# Changing an antibody Fv against a bacterial rubredoxin-like domain

Target, a bacterial rubredoxin-like domain-containing protein (possibly one domain of it): MDNKFRCKVCGYNYGDYVWGEDGKTPSFEICPCCGTTFGHEDVTIEGIQKKRRDWISGGGKWFVEKERPSNWTMEKQLNEAGIEI

Starting Fv: VH: QVQLKESGPGLVQPSQTLSLTCTVSGFSLTDYILNWVRQATGRGLEWMGGVAYLDYTYYNSALKSRLTITRDTSKSQVFLKMHSLQSEDTATYYCARLDLGGSLDEDELDAWGQGTTVTVSS VL: DIQMTQSPASLSASLGETVTIECRASEDVRGLLAWYQQKPGKSPQLLIYNADNLATGVPSRFSGSGSGTQYSLKINSLQSEDVASYFCQHIRRPPYTFGGGTKLELK

The structures and binding effects here were all computed, and none was measured in a laboratory. H: and L: mark the antibody's heavy and light chains, and unprefixed residues belong to the target. Numbering is sequential along each chain.

The site spanned strand residues Phe28, Glu29, Ile30 and Thr37, loop residues including His40, Val43, Phe63 and Val64, and the helical Lys51, Lys66 and Glu67. At the start, CDR-H1 and CDR-H2 gathered around His40, and CDR-H3 reached Glu41 and Lys51. CDR-L3 lay along Phe28 to Ile30, while CDR-L1 and CDR-L2 faced Phe63 to Glu67. Each variant was built on and compared with the incumbent, the best design so far.

## H:S103V and L:R30K

Predicted affinity was lower with H:S103V and L:R30K. H:Ser103 had hydrogen-bonded to Glu41 and touched Lys51, whereas valine, lacking a hydroxyl, lay against His40. L:Lys30 still met Glu67 but lost arginine's salt bridge there and its hydrogen bond to Tyr12. Polar losses on either chain could have been responsible.

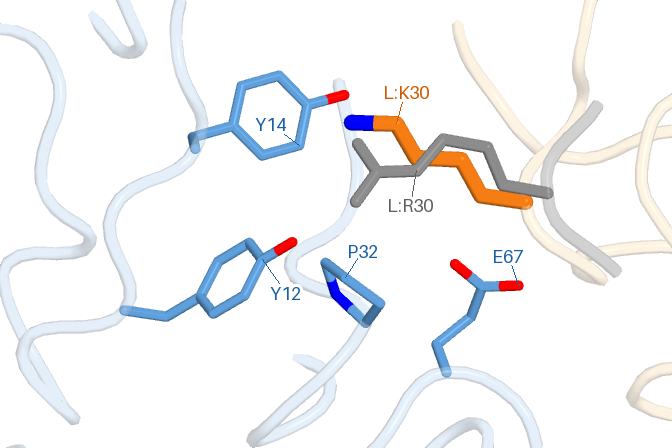
L:R30K near Tyr12 and Glu67, with the old side chain gray, the new one orange and target residues blue. Each close-up shows one of several predicted models, with close polar atoms joined by dashes; the description keeps to bonds found in a majority of the models.

## H:I33H and H:Y53K

The pair H:I33H and H:Y53K was inferior by the score. H:Ile33 had rested against Thr37 and His40, but histidine only grazed His40. H:Lys53 lost tyrosine's packing with His40 and Val43, along with the backbone hydrogen bond to His40. H:Tyr56 also left Trp19 and Val43 for Phe28, suggesting a wider disturbance.

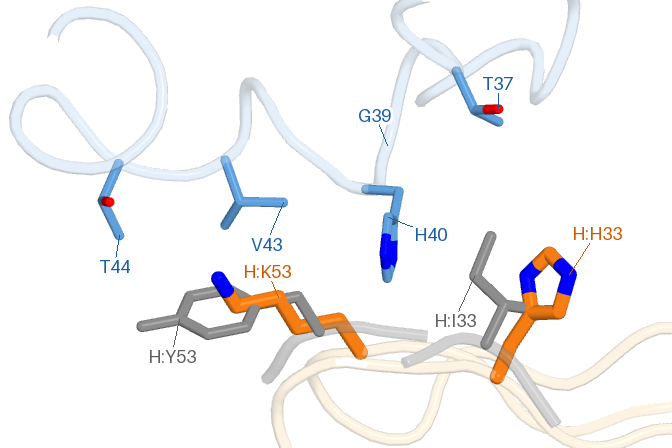
H:Y53K and H:I33H beside Thr37, His40 and Val43.

## H:T30E and H:L100F

H:T30E with H:L100F gave higher predicted affinity and became the incumbent. Neither residue at H:30 contacted the target steadily. H:Leu100 had only brushed Phe63, while phenylalanine settled against Ile30. Added hydrophobic contact was a plausible cause, though the changes were not tested apart.

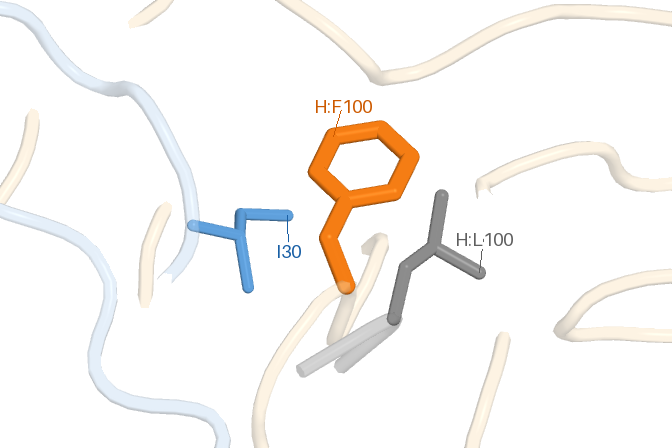
H:L100F next to Ile30.

## L:L32V and L:P94Q

With L:L32V and L:P94Q, predicted affinity was much lower. L:Leu32 had covered Phe63 and Val64, but the shorter valine scarcely reached Ile30 and Val64. Glutamine replaced the close fit of L:Pro94 against Phe28 with glancing contact. Proline rings often sit well on aromatic faces, so both losses may have mattered.

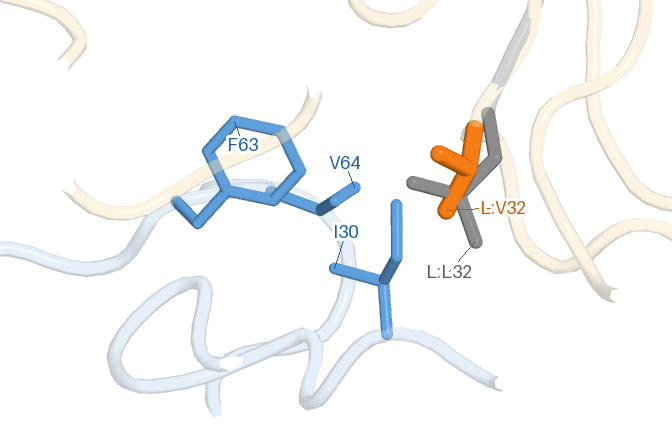
L:L32V among Ile30, Phe63 and Val64.

## H:Y58A

On its own, H:Y58A was superior by the score and was carried forward. Tyrosine and alanine both contacted Phe28, so the contacts did not explain the gain. The smaller side chain may simply have fitted there more easily.

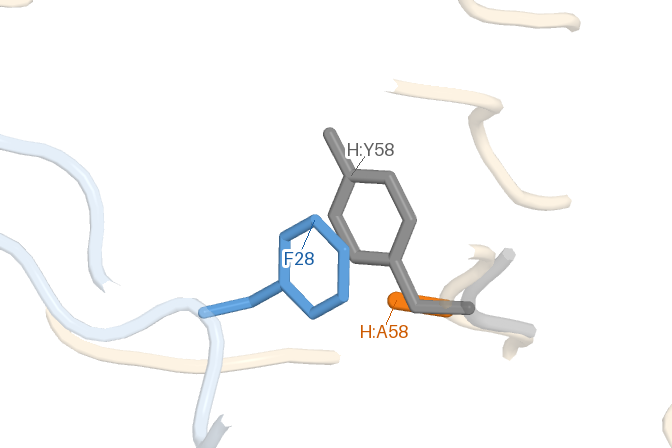
H:Y58A beside Phe28.

## H:L109Y and L:G31Y

Predicted affinity was higher after H:L109Y and L:G31Y, and both joined the incumbent. H:109 had no stable target contact before or after. L:Gly31 had only skimmed Val64, whereas tyrosine spread across Val64, Lys66 and Glu67. An aromatic ring can cover valine and the aliphatic stems of charged residues, which may have contributed to the pair's gain.

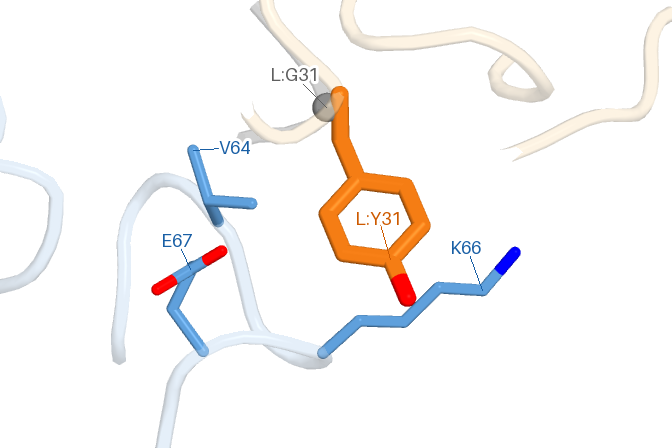
L:G31Y with Val64, Lys66 and Glu67.

## H:D31L and H:A52H

The variant carrying H:D31L and H:A52H was far inferior by the score. H:Leu31 preserved the backbone hydrogen bond to His40. H:Ala52 had by now touched both Phe28 and His40, but histidine retained only Phe28. H:Ile33 lost Thr37, and H:Tyr56 lost Trp19 and Val43. Extra bulk may have displaced these loops, outweighing new light-chain contacts.

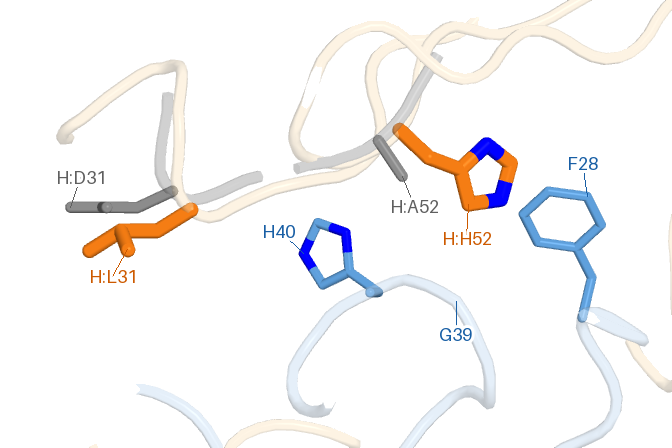
H:A52H and H:D31L around Phe28, Gly39 and His40.

## H:I33L, H:Y56F, L:R30N and L:Y96N

Together, H:I33L, H:Y56F, L:R30N and L:Y96N left predicted affinity much lower. H:Phe56 kept tyrosine's contacts with Trp19, Pro26, Phe28 and Val43. However, H:Leu33 lost Thr37 and hardly reached His40, L:Asn30 gave up the Tyr12 hydrogen bond and Glu67 salt bridge, and L:Asn96 no longer bonded to the Phe28 backbone. The cost could not be divided among these losses.

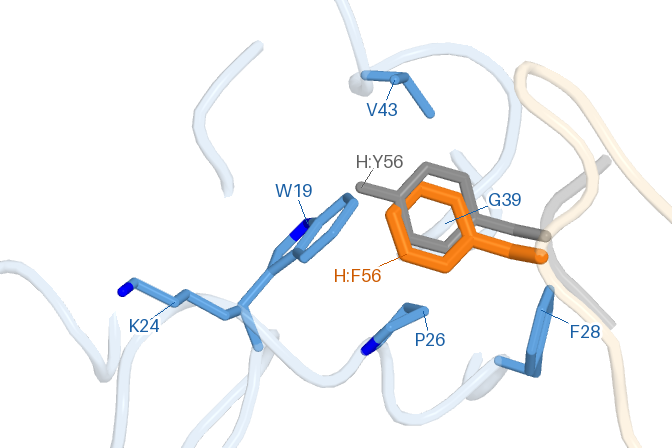
H:Y56F amid Trp19, Pro26, Phe28 and Val43.

## H:E30R, H:D31G, H:Y32H and L:I91R

By the score, the combination of H:E30R, H:D31G, H:Y32H and L:I91R was inferior. Little changed in CDR-H1: H:30 lost a faint His40 contact, H:32 kept one, and H:Gly31 retained the backbone bond. L:Arg91 lost isoleucine's close contact with Ile30, and L:Arg92 stopped bonding to Tyr14. A charged side chain may have been a poor partner for nonpolar Ile30.

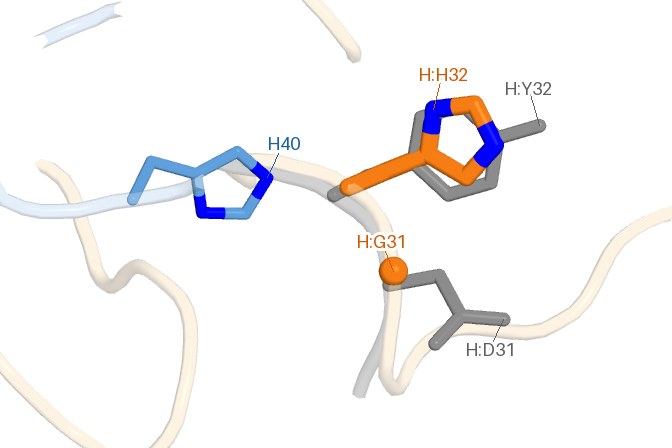
H:D31G and H:Y32H near His40.

## H:D99N and H:D105N

H:D99N and H:D105N left predicted affinity about the same, and the incumbent stayed. Neither position engaged the target steadily as aspartate or asparagine, consistent with those charges mattering little in this setting.

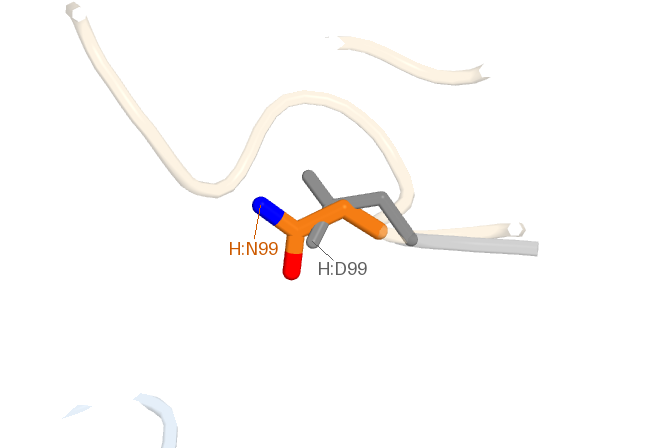
H:D99N, with no target residue close enough to draw.

## H:L34M, H:Y53G, H:D99N and H:E106P

The set H:L34M, H:Y53G, H:D99N and H:E106P was superior by the score and became the incumbent. H:Gly53 gave up tyrosine's packing against His40 and Val43 but kept the backbone bond to His40. This time H:Asn99 also hydrogen-bonded to His40, while H:34 and H:106 remained without steady contacts.

Elsewhere, H:Leu54 gained Thr44, H:Phe100 gained Phe63, and the H:Gly101 backbone bonded to Lys51. Some contacts lapsed, including L:Arg30 with Tyr12 and L:Leu32 with Phe63. The loops seemed to have resettled collectively, so no single change could take the credit.

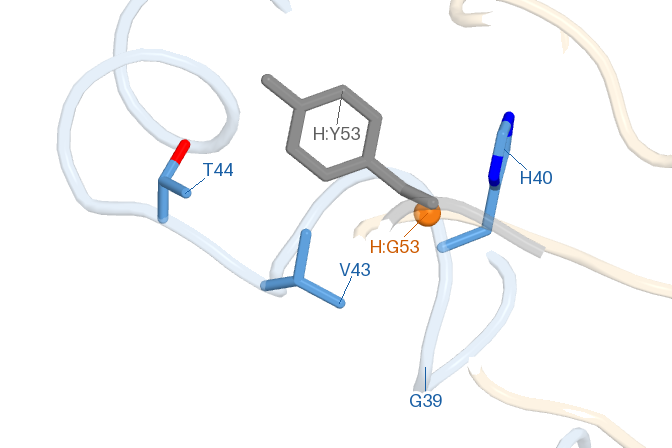
H:Y53G facing His40, Val43 and Thr44.

## H:A52G and H:F100R

Lower predicted affinity followed H:A52G and H:F100R. Without alanine's methyl group, H:Gly52 only grazed His40. H:Arg100 exchanged Phe63 for contact with Ile30 and a hydrogen bond to Thr37. Meanwhile, the bonds from H:Asn99 to His40 and H:Gly101 to Lys51 disappeared, and the new contacts apparently did not compensate.

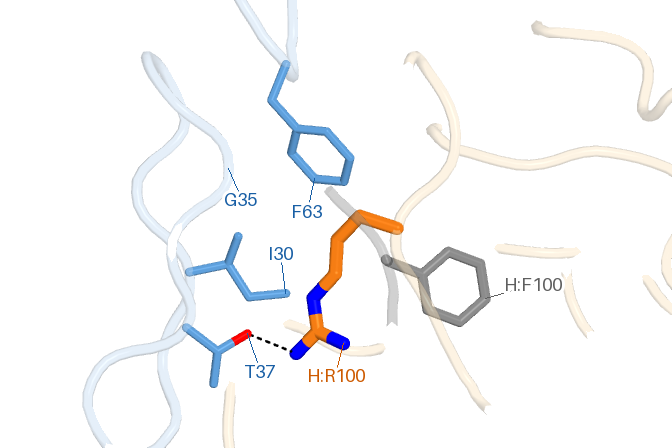
H:F100R with Ile30, Thr37 and Phe63.

## H:G53L, H:D55G, H:N99V and L:P94G

Predicted affinity was far lower for H:G53L, H:D55G, H:N99V and L:P94G. H:Leu53 kept the backbone bond and added packing against His40, while H:55 stayed off the target. H:Val99 could not supply asparagine's hydrogen bond to His40, and L:Gly94 lost Phe28. H:Phe100 also moved from Phe63 to Ile30. The penalty may have come from CDR-H3, CDR-L3 or both.

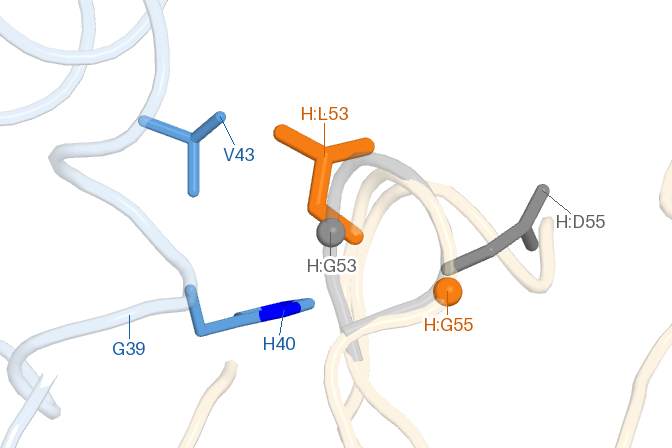
H:G53L and H:D55G with Gly39, His40 and Val43.

## H:G101N

The single change H:G101N was inferior by the score. Asparagine hydrogen-bonded to Glu41 in place of glycine's backbone bond to Lys51. Around it, H:Asn99 lost its His40 bond, H:Phe100 lost Phe63, and H:Leu104 lost Gly58. Glycine probably allowed a loop shape worth more than the new bond.

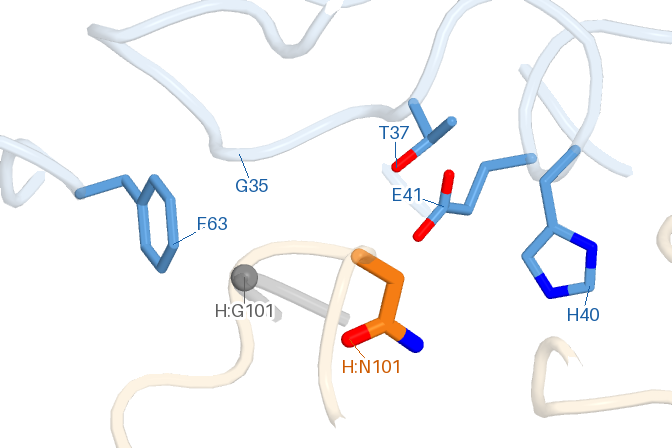
H:G101N near His40, Glu41 and Phe63.

## H:I33P and H:G102P

Introducing H:I33P and H:G102P made predicted affinity much lower. H:Pro33 retained His40 but lost Thr37. H:102 remained at the margin of the target, yet CDR-H3 shed the same His40, Phe63 and Gly58 contacts as in the preceding variant. Proline's restricted backbone may have distorted either loop.

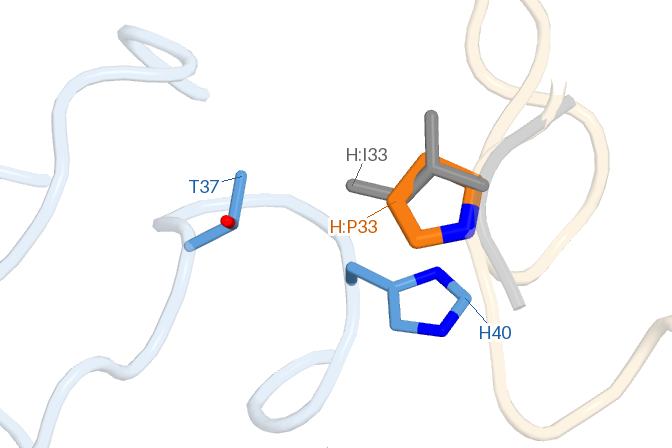
H:I33P beside Thr37 and His40.

## H:G53N

H:G53N was about level with the incumbent by the score and was not kept. Asparagine preserved the existing backbone bond, added a hydrogen bond to the His40 backbone and nestled against His40 and Val43, while H:Tyr56 lost Phe28. More local contact brought no net predicted benefit.

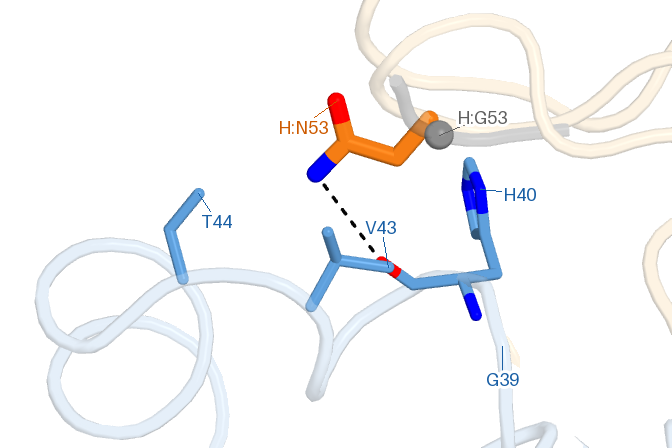
H:G53N alongside His40 and Val43.

## H:Y32N and L:R92I

Predicted affinity was essentially unchanged by H:Y32N and L:R92I, so the incumbent remained. H:32 brushed His40 either way. L:Ile92 lost arginine's salt bridge to Glu29, which may have been worth little, as is common for exposed ion pairs. H:Asn99 also lost its His40 bond and L:Ile91 its Ile30 contact, so the contacts did not readily explain the tie.

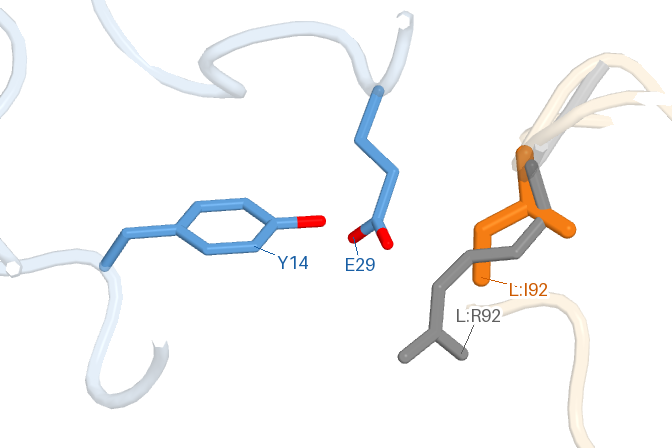
L:R92I near Tyr14 and Glu29.

## H:G53D and H:N99W

H:G53D with H:N99W was comparable by the score and was not adopted. H:Asp53 kept the backbone bond and added contact with His40 and Val43. H:Trp99 traded the His40 hydrogen bond for packing against Phe63, which H:Phe100 and H:Tyr109 both stopped contacting. One aromatic group may have stood in for the others, although the H:Gly101 bond to Lys51 was also lost.

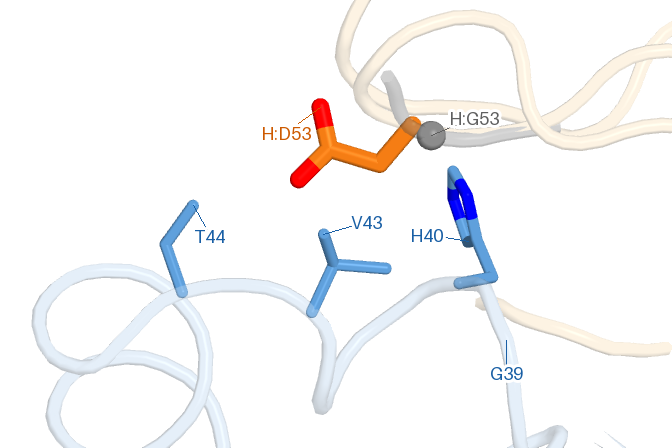
H:G53D next to His40, Val43 and Thr44.

## The final design

The best design carried H:T30E, H:L34M, H:Y53G, H:Y58A, H:D99N, H:L100F, H:E106P, H:L109Y and L:G31Y. Its predicted affinity was far higher than that of the starting Fv, and its interface was modelled with confidence.

Final sequence: VH: QVQLKESGPGLVQPSQTLSLTCTVSGFSLEDYIMNWVRQATGRGLEWMGGVAGLDYTAYNSALKSRLTITRDTSKSQVFLKMHSLQSEDTATYYCARLNFGGSLDPDEYDAWGQGTTVTVSS VL: DIQMTQSPASLSASLGETVTIECRASEDVRYLLAWYQQKPGKSPQLLIYNADNLATGVPSRFSGSGSGTQYSLKINSLQSEDVASYFCQHIRRPPYTFGGGTKLELK

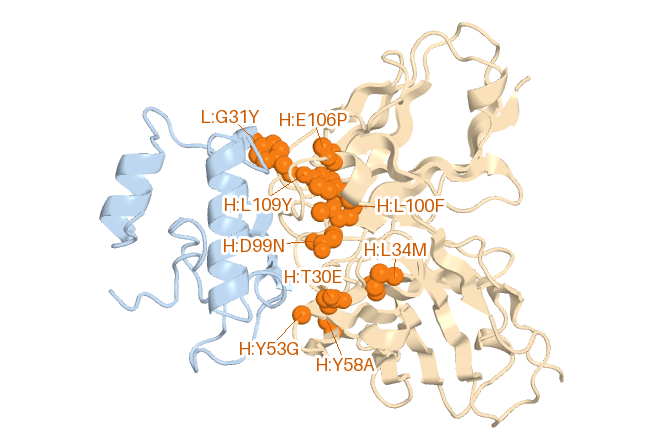
The final complex, with the target pale blue, the binder pale orange and side chains that differ from the start as orange spheres.

## What this target wanted from a binder

Around His40 and Thr37, the predictions favored isoleucine at H:33, a small alanine at H:52, and backbone hydrogen bonds from H:31 and H:53. The side chain at H:53 mattered less, with glycine and asparagine about equal. Nearby, an aromatic ring at H:56 covered Trp19, Pro26 and Val43.

Along Phe28 to Ile30, they favored compact nonpolar residues (H:Ala58, L:Pro94 and L:Ile91), with L:Tyr96 bonding to the target backbone. From Phe63 to Glu67, the preferred design placed aromatics at H:100, H:109 and L:31, flanked by salt bridges from L:Arg30 to Glu67 and L:Asp52 to Lys66.

The clearest single-change evidence supported alanine over tyrosine at H:58 and glycine over asparagine at H:101. Every variant that replaced H:Ile33, H:Ala52, L:Arg30 or L:Pro94 had lower predicted affinity, though always alongside other changes. The predictions favored leaving those positions alone and avoiding new CDR-H3 hydrogen bonds that came at the expense of the loop's existing fit.